A nanobody against the helical surface of ribosomal protein bS20

The surface that this nanobody covers on bS20, a small ribosomal subunit protein from Candidatus Dojkabacteria, consists of the end of one helix, the short loop after it, and the end of the C-terminal helix. Its side chains are mostly small or aliphatic. Structures and effects on binding are all computed rather than measured.

Target sequence: MANTTSAKKAVRVSERRRSVNTRVSNSFKQARKAVTDAISAGDVKTAKSSLPKAYSQIDMAAKKGVIHKNTASRYKSRLSAKVKSAEATA

Starting nanobody: EVKLVESGGGLVQPGGSLRLSCAASGSTQKMARMGWYRQTPGKQRDLVADIRYSGKTNYGDSVKGRFTISRDNTKNTVYLQMNSLKPEDTAVYYCYGRTFFLENYWGQGTQVTVSS

The two are predicted to dock like this:
Amino acid sequence: MANTTSAKKAVRVSERRRSVNTRVSNSFKQARKAVTDAISAGDVKTAKSSLPKAYSQIDMAAKKGVIHKNTASRYKSRLSAKVKSAEATA
Amino acid sequence: EVKLVESGGGLVQPGGSLRLSCAASGSTQKMARMGWYRQTPGKQRDLVADIRYSGKTNYGDSVKGRFTISRDNTKNTVYLQMNSLKPEDTAVYYCYGRTFFLENYWGQGTQVTVSS
């Protein structure tokens, strides 16, 4: 009963969806890390140039439901502020 | 965790010179600002000099022309060359550092005494 054709298909769909969500989550986290690593190294130019990719990946994560829209807005705002502050402090 | 390690304090005669050093250790992150403050008993810490990662400097009025701040960004180290020392320069000198994430750090302080 647990291994009907419909149940097996539902398991495969769930596993693919989880794999996509993991990739999307890792991608936006890596893009954010690229910005903060550049700030940590004092490389403000690279931090600024890395912002558009980080924004795109954060927005994709919200679109896929990996994070809430309000969380995505907060992440982008805080990341932009960090780059701006690092630039002013340099 | 960033840790500031100071060196170079001591006793010197008026008109003498002294060089302070301070290294940021315990992290690979770069310091956006490094500098020196000094404090005499009963008073607040006063800015002596600071230097930005870019090399831009800022000096307290009483030390302009006598003190020179510099830094080595590859070593995360700041230096203070103190020339033409006066008894009024006697104080505890604190290393100060600020990360690009605006986190502030202080050294333990080193005594500089200018006396005959």

Residues are numbered sequentially along each chain, without an antibody numbering scheme. The covered surface spans target Thr36 to Val44 and Lys82 to the terminal Ala90. All mutations are in the binder. Each mutant is made from and compared with the reference, which is the best design so far and initially the starting nanobody.

The predicted effect of Lys30Leu is a large reduction in binding. In the reference, this CDR1 lysine forms a backbone-to-backbone hydrogen bond with target Ser40 and rests against Ala41. Leucine retains the backbone groups, yet the mutant cannot be placed reliably on the target, which suggests that the length or charge of the side chain also matters.

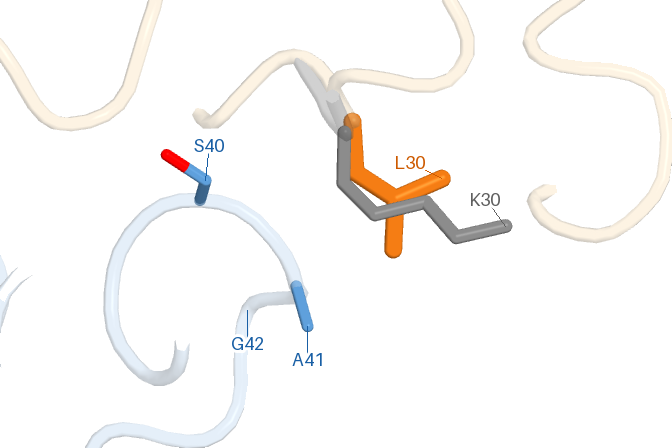
Lys30Leu beside target Ser40, Ala41 and Gly42, with the old side chain in gray, the new one in orange and target residues in blue. Here and below, any dashes link polar atoms that lie close in one sampled model; the text goes by what most predictions agree on, which may be fewer bonds.

With Ser54Thr and Phe101Arg, computed binding falls far below that of the reference. Ser54 in CDR2 hydrogen-bonds to the backbone of target Ala90, while Phe101 in CDR3 lies against Thr36, Ile39, Ser40 and Lys82. No dependable pose emerges. An arginine near target Lys82 could be repelled, but the two mutations cannot be separated.

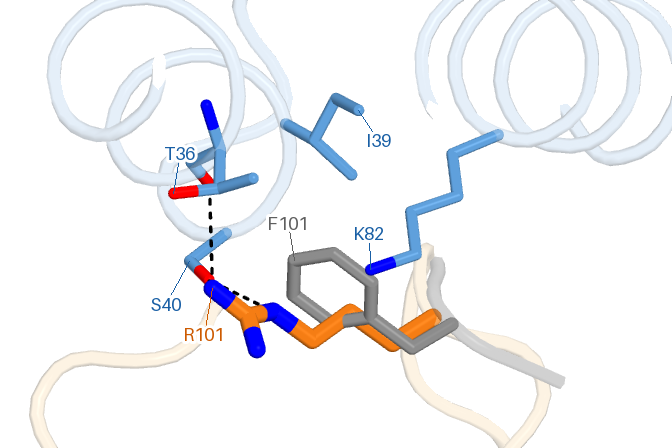
Phe101Arg with target Thr36, Ile39, Ser40 and Lys82.

The next mutant combines Arg52Pro and Phe101Leu, and its modelled hold on the target is much looser. Arg52 in CDR2 normally donates a hydrogen bond to the backbone of target Ala88 and touches Ala90. Proline cannot donate such a bond, and leucine replaces the flat ring at 101 with a branched group. The binding geometry becomes uncertain, and either mutation could be responsible.

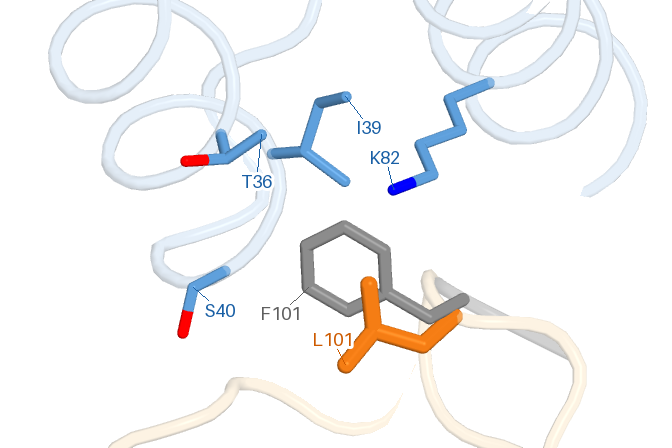
Phe101Leu, laid onto the reference pose, with target Thr36, Ile39, Ser40 and Lys82.

Within the binder, Arg33Lys, Phe100Trp and Phe101Ile together sharply decrease predicted affinity. Arg33 only grazes target Thr89, whereas Phe100 in CDR3 bridges both parts of the surface, touching Ile39, Gly42, Val44, Ala86 and Ala90. Tryptophan may be too large for that space, although this is conjecture for a triple mutant with no well-defined pose.

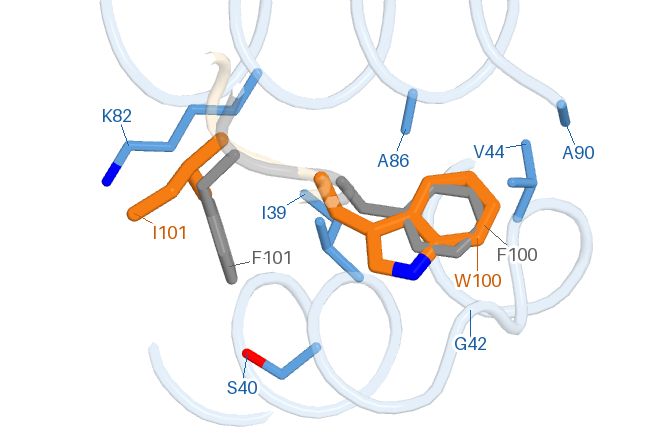
Phe100Trp and Phe101Ile with target Ile39, Ser40, Gly42, Val44, Lys82, Ala86 and Ala90.

After Gln29His, Ser54Tyr and Phe100Trp, the binder is expected to hold the target far more loosely than the reference does. Rings replace Gln29, which leans on target Ser40, and the small Ser54 beside Ala90. The complex is again unresolved. Tryptophan at 100 is common to this mutant and the previous one, which casts suspicion on it without isolating its effect.

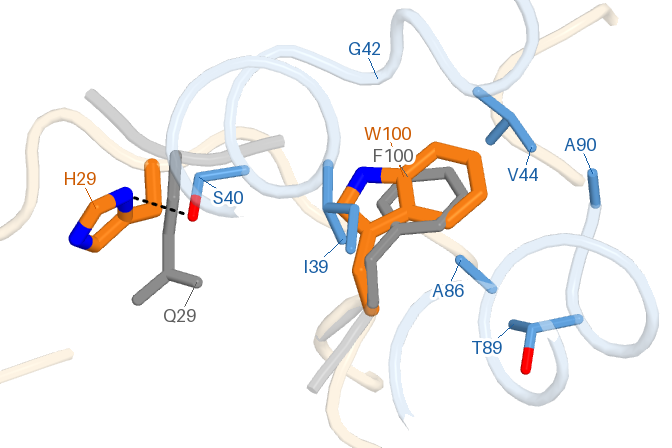
Phe100Trp and Gln29His with target Ile39, Ser40, Gly42, Val44, Ala86, Thr89 and Ala90.

The mutant carrying Arg33Tyr, Phe101Ala and Leu102Gly is predicted to bind much worse. Besides altering the residue near target Thr89, it strips CDR3 of the ring that covers Thr36, Ile39 and Ser40 and the leucine that touches Ser85. Lost packing and a more flexible loop are plausible causes, but no trustworthy pose is available to test them.

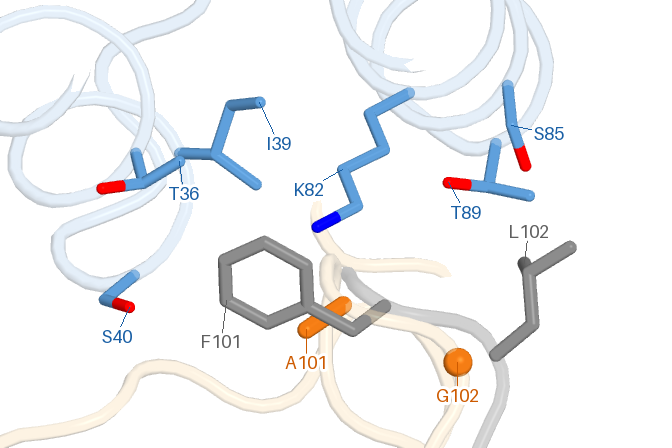
Phe101Ala and Leu102Gly with target Thr36, Ile39, Ser40, Lys82, Ser85 and Thr89.

What Phe101His does, in the model, is improve binding. Histidine preserves the packing on target Thr36, Ile39 and Ser40, and adds hydrogen bonds to the Thr36 backbone and to Ser40. The contact with Lys82 disappears, as does the packing of binder Gln29 on Ser40. A flat ring with polar nitrogens appears to suit a patch where an isoleucine lies among hydroxyl-bearing residues. This mutant becomes the reference.

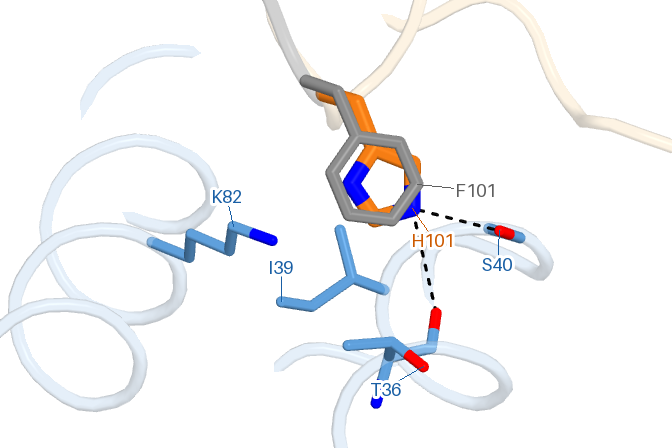
Phe101His with target Thr36, Ile39, Ser40 and Lys82.

For Lys30Thr, Arg33Ile and Leu102Asn, predicted binding is lower than for the new reference. Thr30 keeps the lysine's contacts and adds a hydrogen bond to the backbone of target Ala41, and Ile33 sits more firmly on Thr89. Asn102 trades packing on Ser85 and Thr89 for a hydrogen bond to Ser85, while binder Arg52 gains one to the Thr89 backbone. These contacts do not explain the decline, and they show that extra hydrogen bonds need not make a better design.

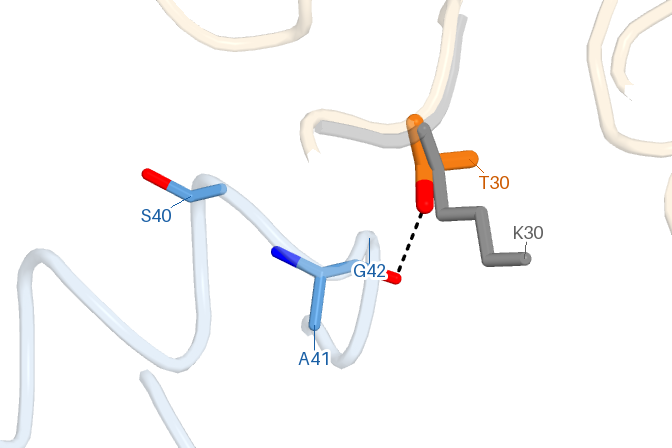
Lys30Thr with target Ser40, Ala41 and Gly42.

When the mutation is Phe100Tyr alone, the computed hold on the target loosens. Tyrosine touches the same target residues as phenylalanine (Ile39, Gly42, Val44, Ala86 and Ala90), and binder His101 gains a hydrogen bond to the Ser40 backbone. The new hydroxyl finds no hydrogen-bond partner on the target, which may carry a cost in this background, but no lost contact accounts for the result.

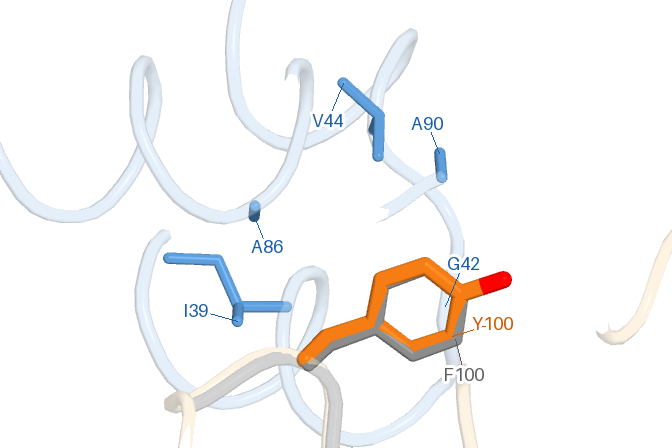
Phe100Tyr with target Ile39, Gly42, Val44, Ala86 and Ala90.

Introduced together into CDR3, Arg98Lys and Leu102Thr increase the predicted affinity. Arg98 has no steady contact, whereas Lys98 lies against target Thr89. The smaller Thr102 stays on Ser85 but leaves Thr89. Elsewhere, binder Arg33 now packs on Thr89 and hydrogen-bonds to its backbone, and Arg52 bonds to the Ala90 backbone. The pair may let the target's C-terminal end settle closer to these arginines, though neither mutation can be credited alone. Both are carried into the new reference.

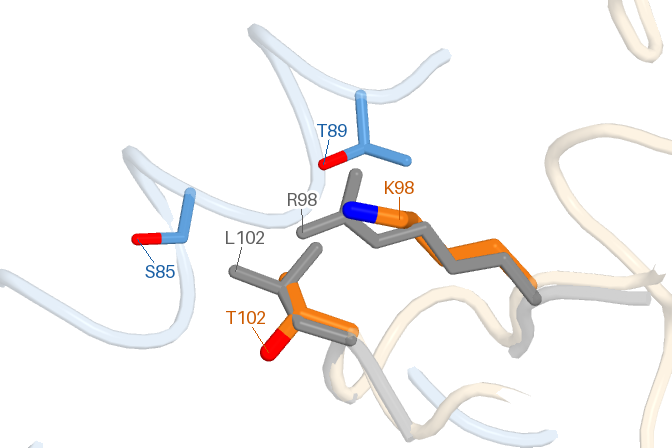
Leu102Thr and Arg98Lys with target Ser85 and Thr89.

After Gln29His and Lys30Val, the modelled binder holds the target less tightly than the reference does. His29 packs on target Ser40 and hydrogen-bonds to it, where glutamine only brushes it. Val30 keeps the backbone bond to Ser40 and the contact with Ala41. The contacts therefore offer no explanation, although the lysine is once again absent from a weaker mutant.

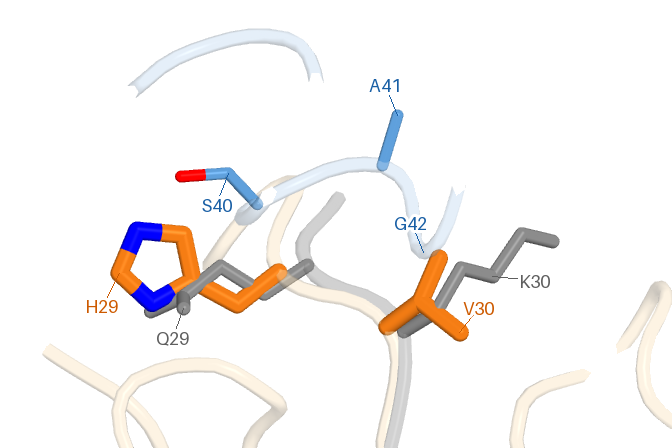
Lys30Val and Gln29His with target Ser40, Ala41 and Gly42.

The Thr99Phe mutant is expected to bind far worse. Thr99 makes only a marginal contact with target Thr89, yet its replacement leaves the complex without a reliable arrangement. Because it immediately precedes the rings at 100 and 101, its role may be to support the shape of CDR3.

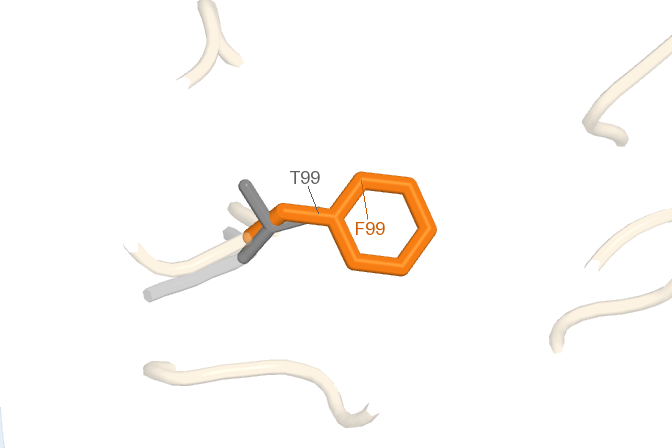
Thr99Phe, with no target residue close enough to be drawn.

The computed consequence of Arg52Thr is a large loss of binding. Arginine hydrogen-bonds to the backbone of target Ala90, while the shorter threonine scarcely reaches Thr89 and Ala90. Binder Arg33 also loses its hydrogen bond and packing at Thr89. Arg52 thus seems to secure the end of the target chain for its neighbour as well as for itself.

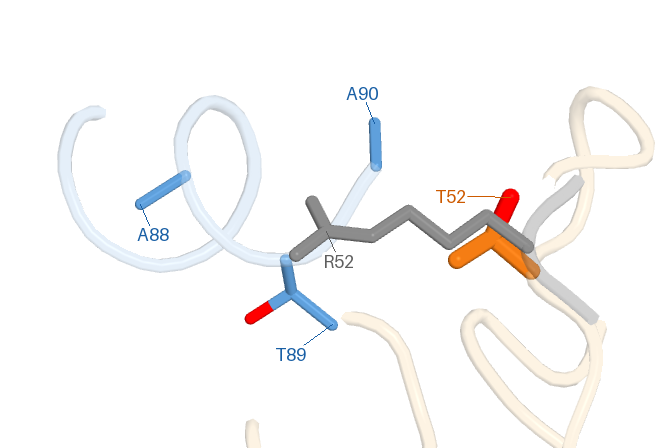
Arg52Thr with target Ala88, Thr89 and Ala90.

With Lys30Ile, predicted binding is down relative to the reference. The backbone bond to target Ser40 and the packing on Ala41 both persist, so the contacts do not reveal the cause. Since leucine alone also lowers predicted binding, a long, positively charged side chain is probably preferable here to a branched hydrocarbon. The end of a helix exposes backbone carbonyls, which generally favour a nearby positive charge.

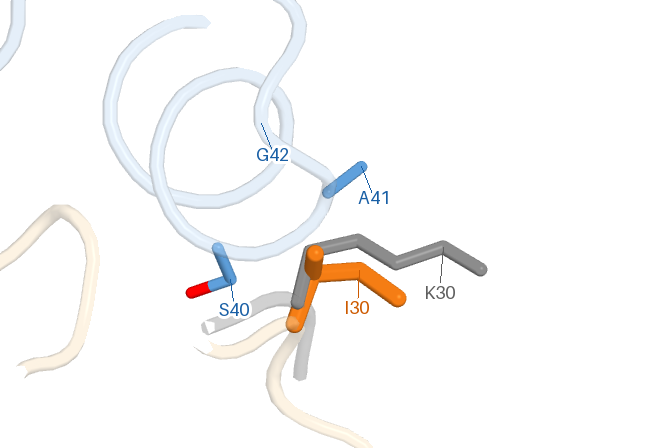
Lys30Ile with target Ser40, Ala41 and Gly42.

The combination of Lys30Arg, Met31Ile and Phe100Tyr gives a tighter modelled hold on the target. Arg30 retains the lysine's contacts, adds a hydrogen bond to the backbone of target Ala41 and extends to Gly42. Residue 31 has no steady contact before or after. Tyr100 remains on Ile39, Gly42, Val44 and Ala90 but leaves Ala86. Tyrosine alone is unfavourable in an earlier background, so arginine is a plausible source of the gain, although no mutant isolates it. All three mutations enter the reference.

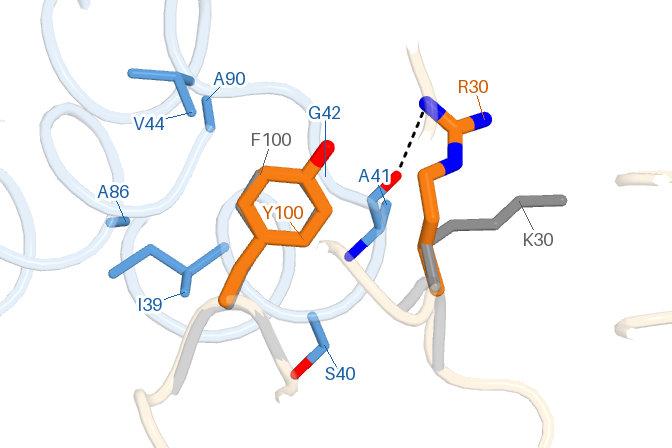
Phe100Tyr and Lys30Arg with target Ile39, Ser40, Ala41, Gly42, Val44, Ala86 and Ala90.

Within the binder, Ala32Leu, Arg52Leu and Lys98Phe greatly decrease the expected affinity. In the reference, Ala32 skims target Thr89, Lys98 packs against it and Arg52 bonds to the Ala90 backbone. The mutant, whose position on the target is uncertain, substitutes bulky hydrophobic groups for all three. Losing Arg52 could suffice, given the result with threonine.

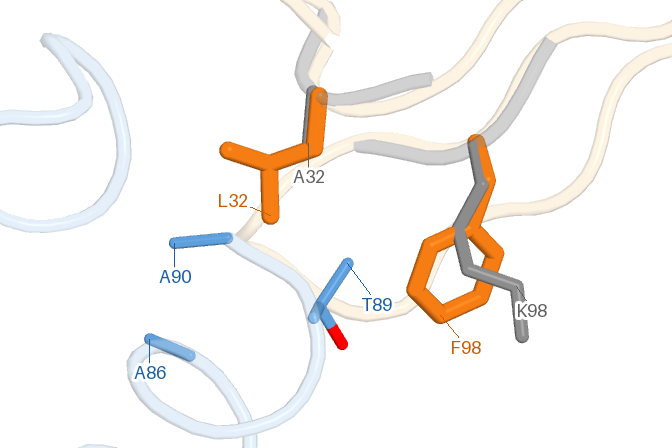
Lys98Phe and Ala32Leu, laid onto the reference pose, with target Ala86, Thr89 and Ala90.

After Arg30His and Tyr100Val, the binder's predicted grip is far weaker than that of the reference. Histidine lacks the reach and dependable charge of the arginine beside target Ala41 and Gly42. Valine is probably too small to span from Ile39 and Val44 to Ala90 as the ring does. No convincing pose is found, and the share of each mutation is unknown.

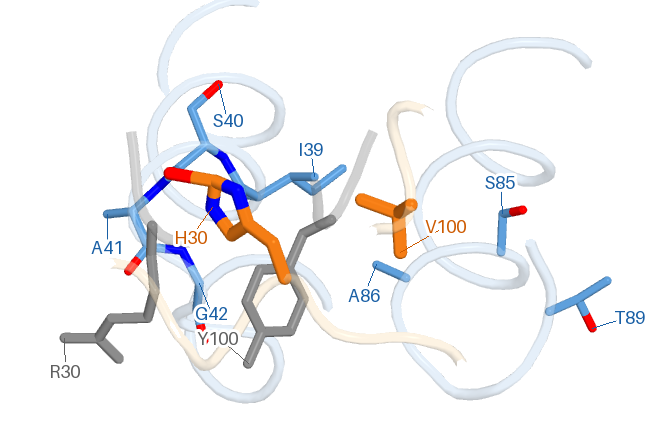
Tyr100Val and Arg30His with target Ile39, Ser40, Ala41, Gly42, Ser85, Ala86 and Thr89.

The Thr99Pro mutant binds much worse in the calculation. Little direct contact is at stake, since the threonine hardly meets target Thr89, but the mutant has no clear binding mode. Proline restricts the backbone and removes its amide hydrogen. Together with the phenylalanine result, this suggests that CDR3 depends on Thr99 for its conformation.

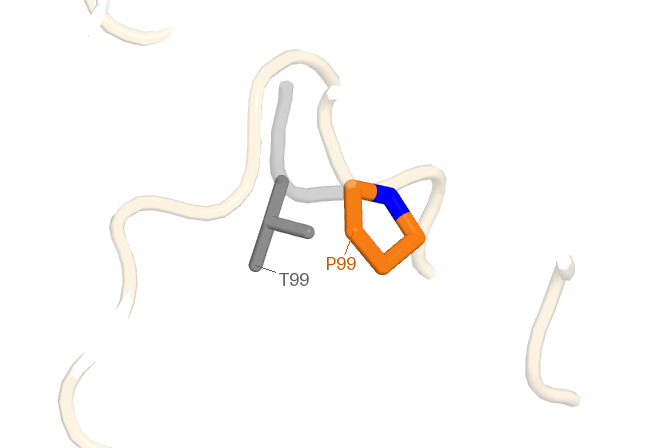
Thr99Pro, shown without target residues because none is near enough.

What Arg52Gln does is reduce predicted binding steeply. Glutamine can donate hydrogen bonds, but it is shorter than arginine and uncharged, and the mutant cannot be positioned with confidence. As with threonine, polarity alone seems insufficient to replace the arginine's hold on the backbone of target Ala90.

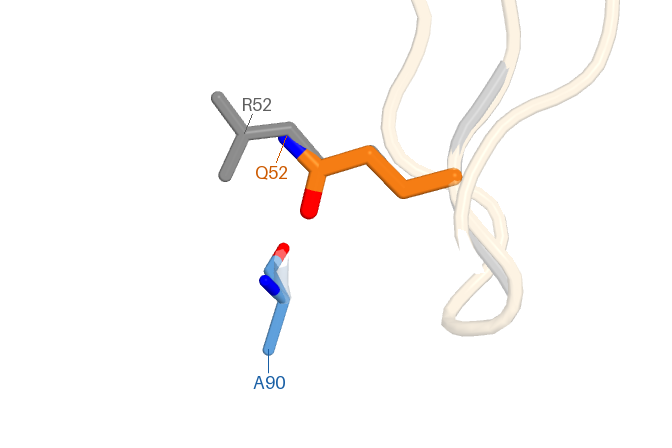
Arg52Gln, laid onto the reference pose, with target Ala90.

The best design overall carries Lys30Arg, Met31Ile, Arg98Lys, Phe100Tyr, Phe101His and Leu102Thr. It has a confidently modelled interface and is predicted to bind far better than the starting nanobody.

Final sequence: EVKLVESGGGLVQPGGSLRLSCAASGSTQRIARMGWYRQTPGKQRDLVADIRYSGKTNYGDSVKGRFTISRDNTKNTVYLQMNSLKPEDTAVYYCYGKTYHTENYWGQGTQVTVSS

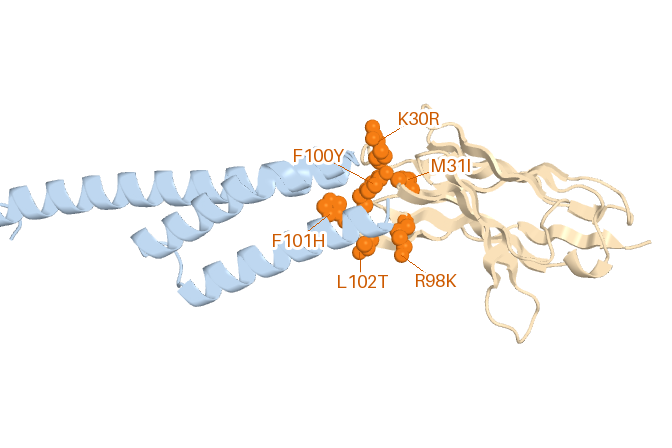
The whole final complex, with the target in pale blue, the binder in pale orange and the side chains that differ from the start as orange spheres.

The predictions favour a binder that places two rings on this surface and flanks them with long, positive side chains. Binder position 100 suits a six-membered aromatic ring across target Ile39, Gly42, Val44 and Ala90, with no evidence that tyrosine itself improves on phenylalanine. Position 101 suits histidine, which both packs and hydrogen-bonds at target Thr36 and Ser40. On one flank, arginine or lysine at binder position 30 meets the helix end at Ser40 and Ala41. On the other, binder Arg52 and Arg33 hold the target backbone from Ala88 to Ala90, supported by Lys98 against Thr89 and Thr102 against Ser85, a pair favoured in combination.

The same predictions argue against branched hydrophobic residues at binder position 30, shorter or neutral replacements for Arg52, and phenylalanine or proline in place of Thr99. Tryptophan or valine at 100 and non-aromatic residues at 101 also warrant caution, although they are tested only alongside other mutations.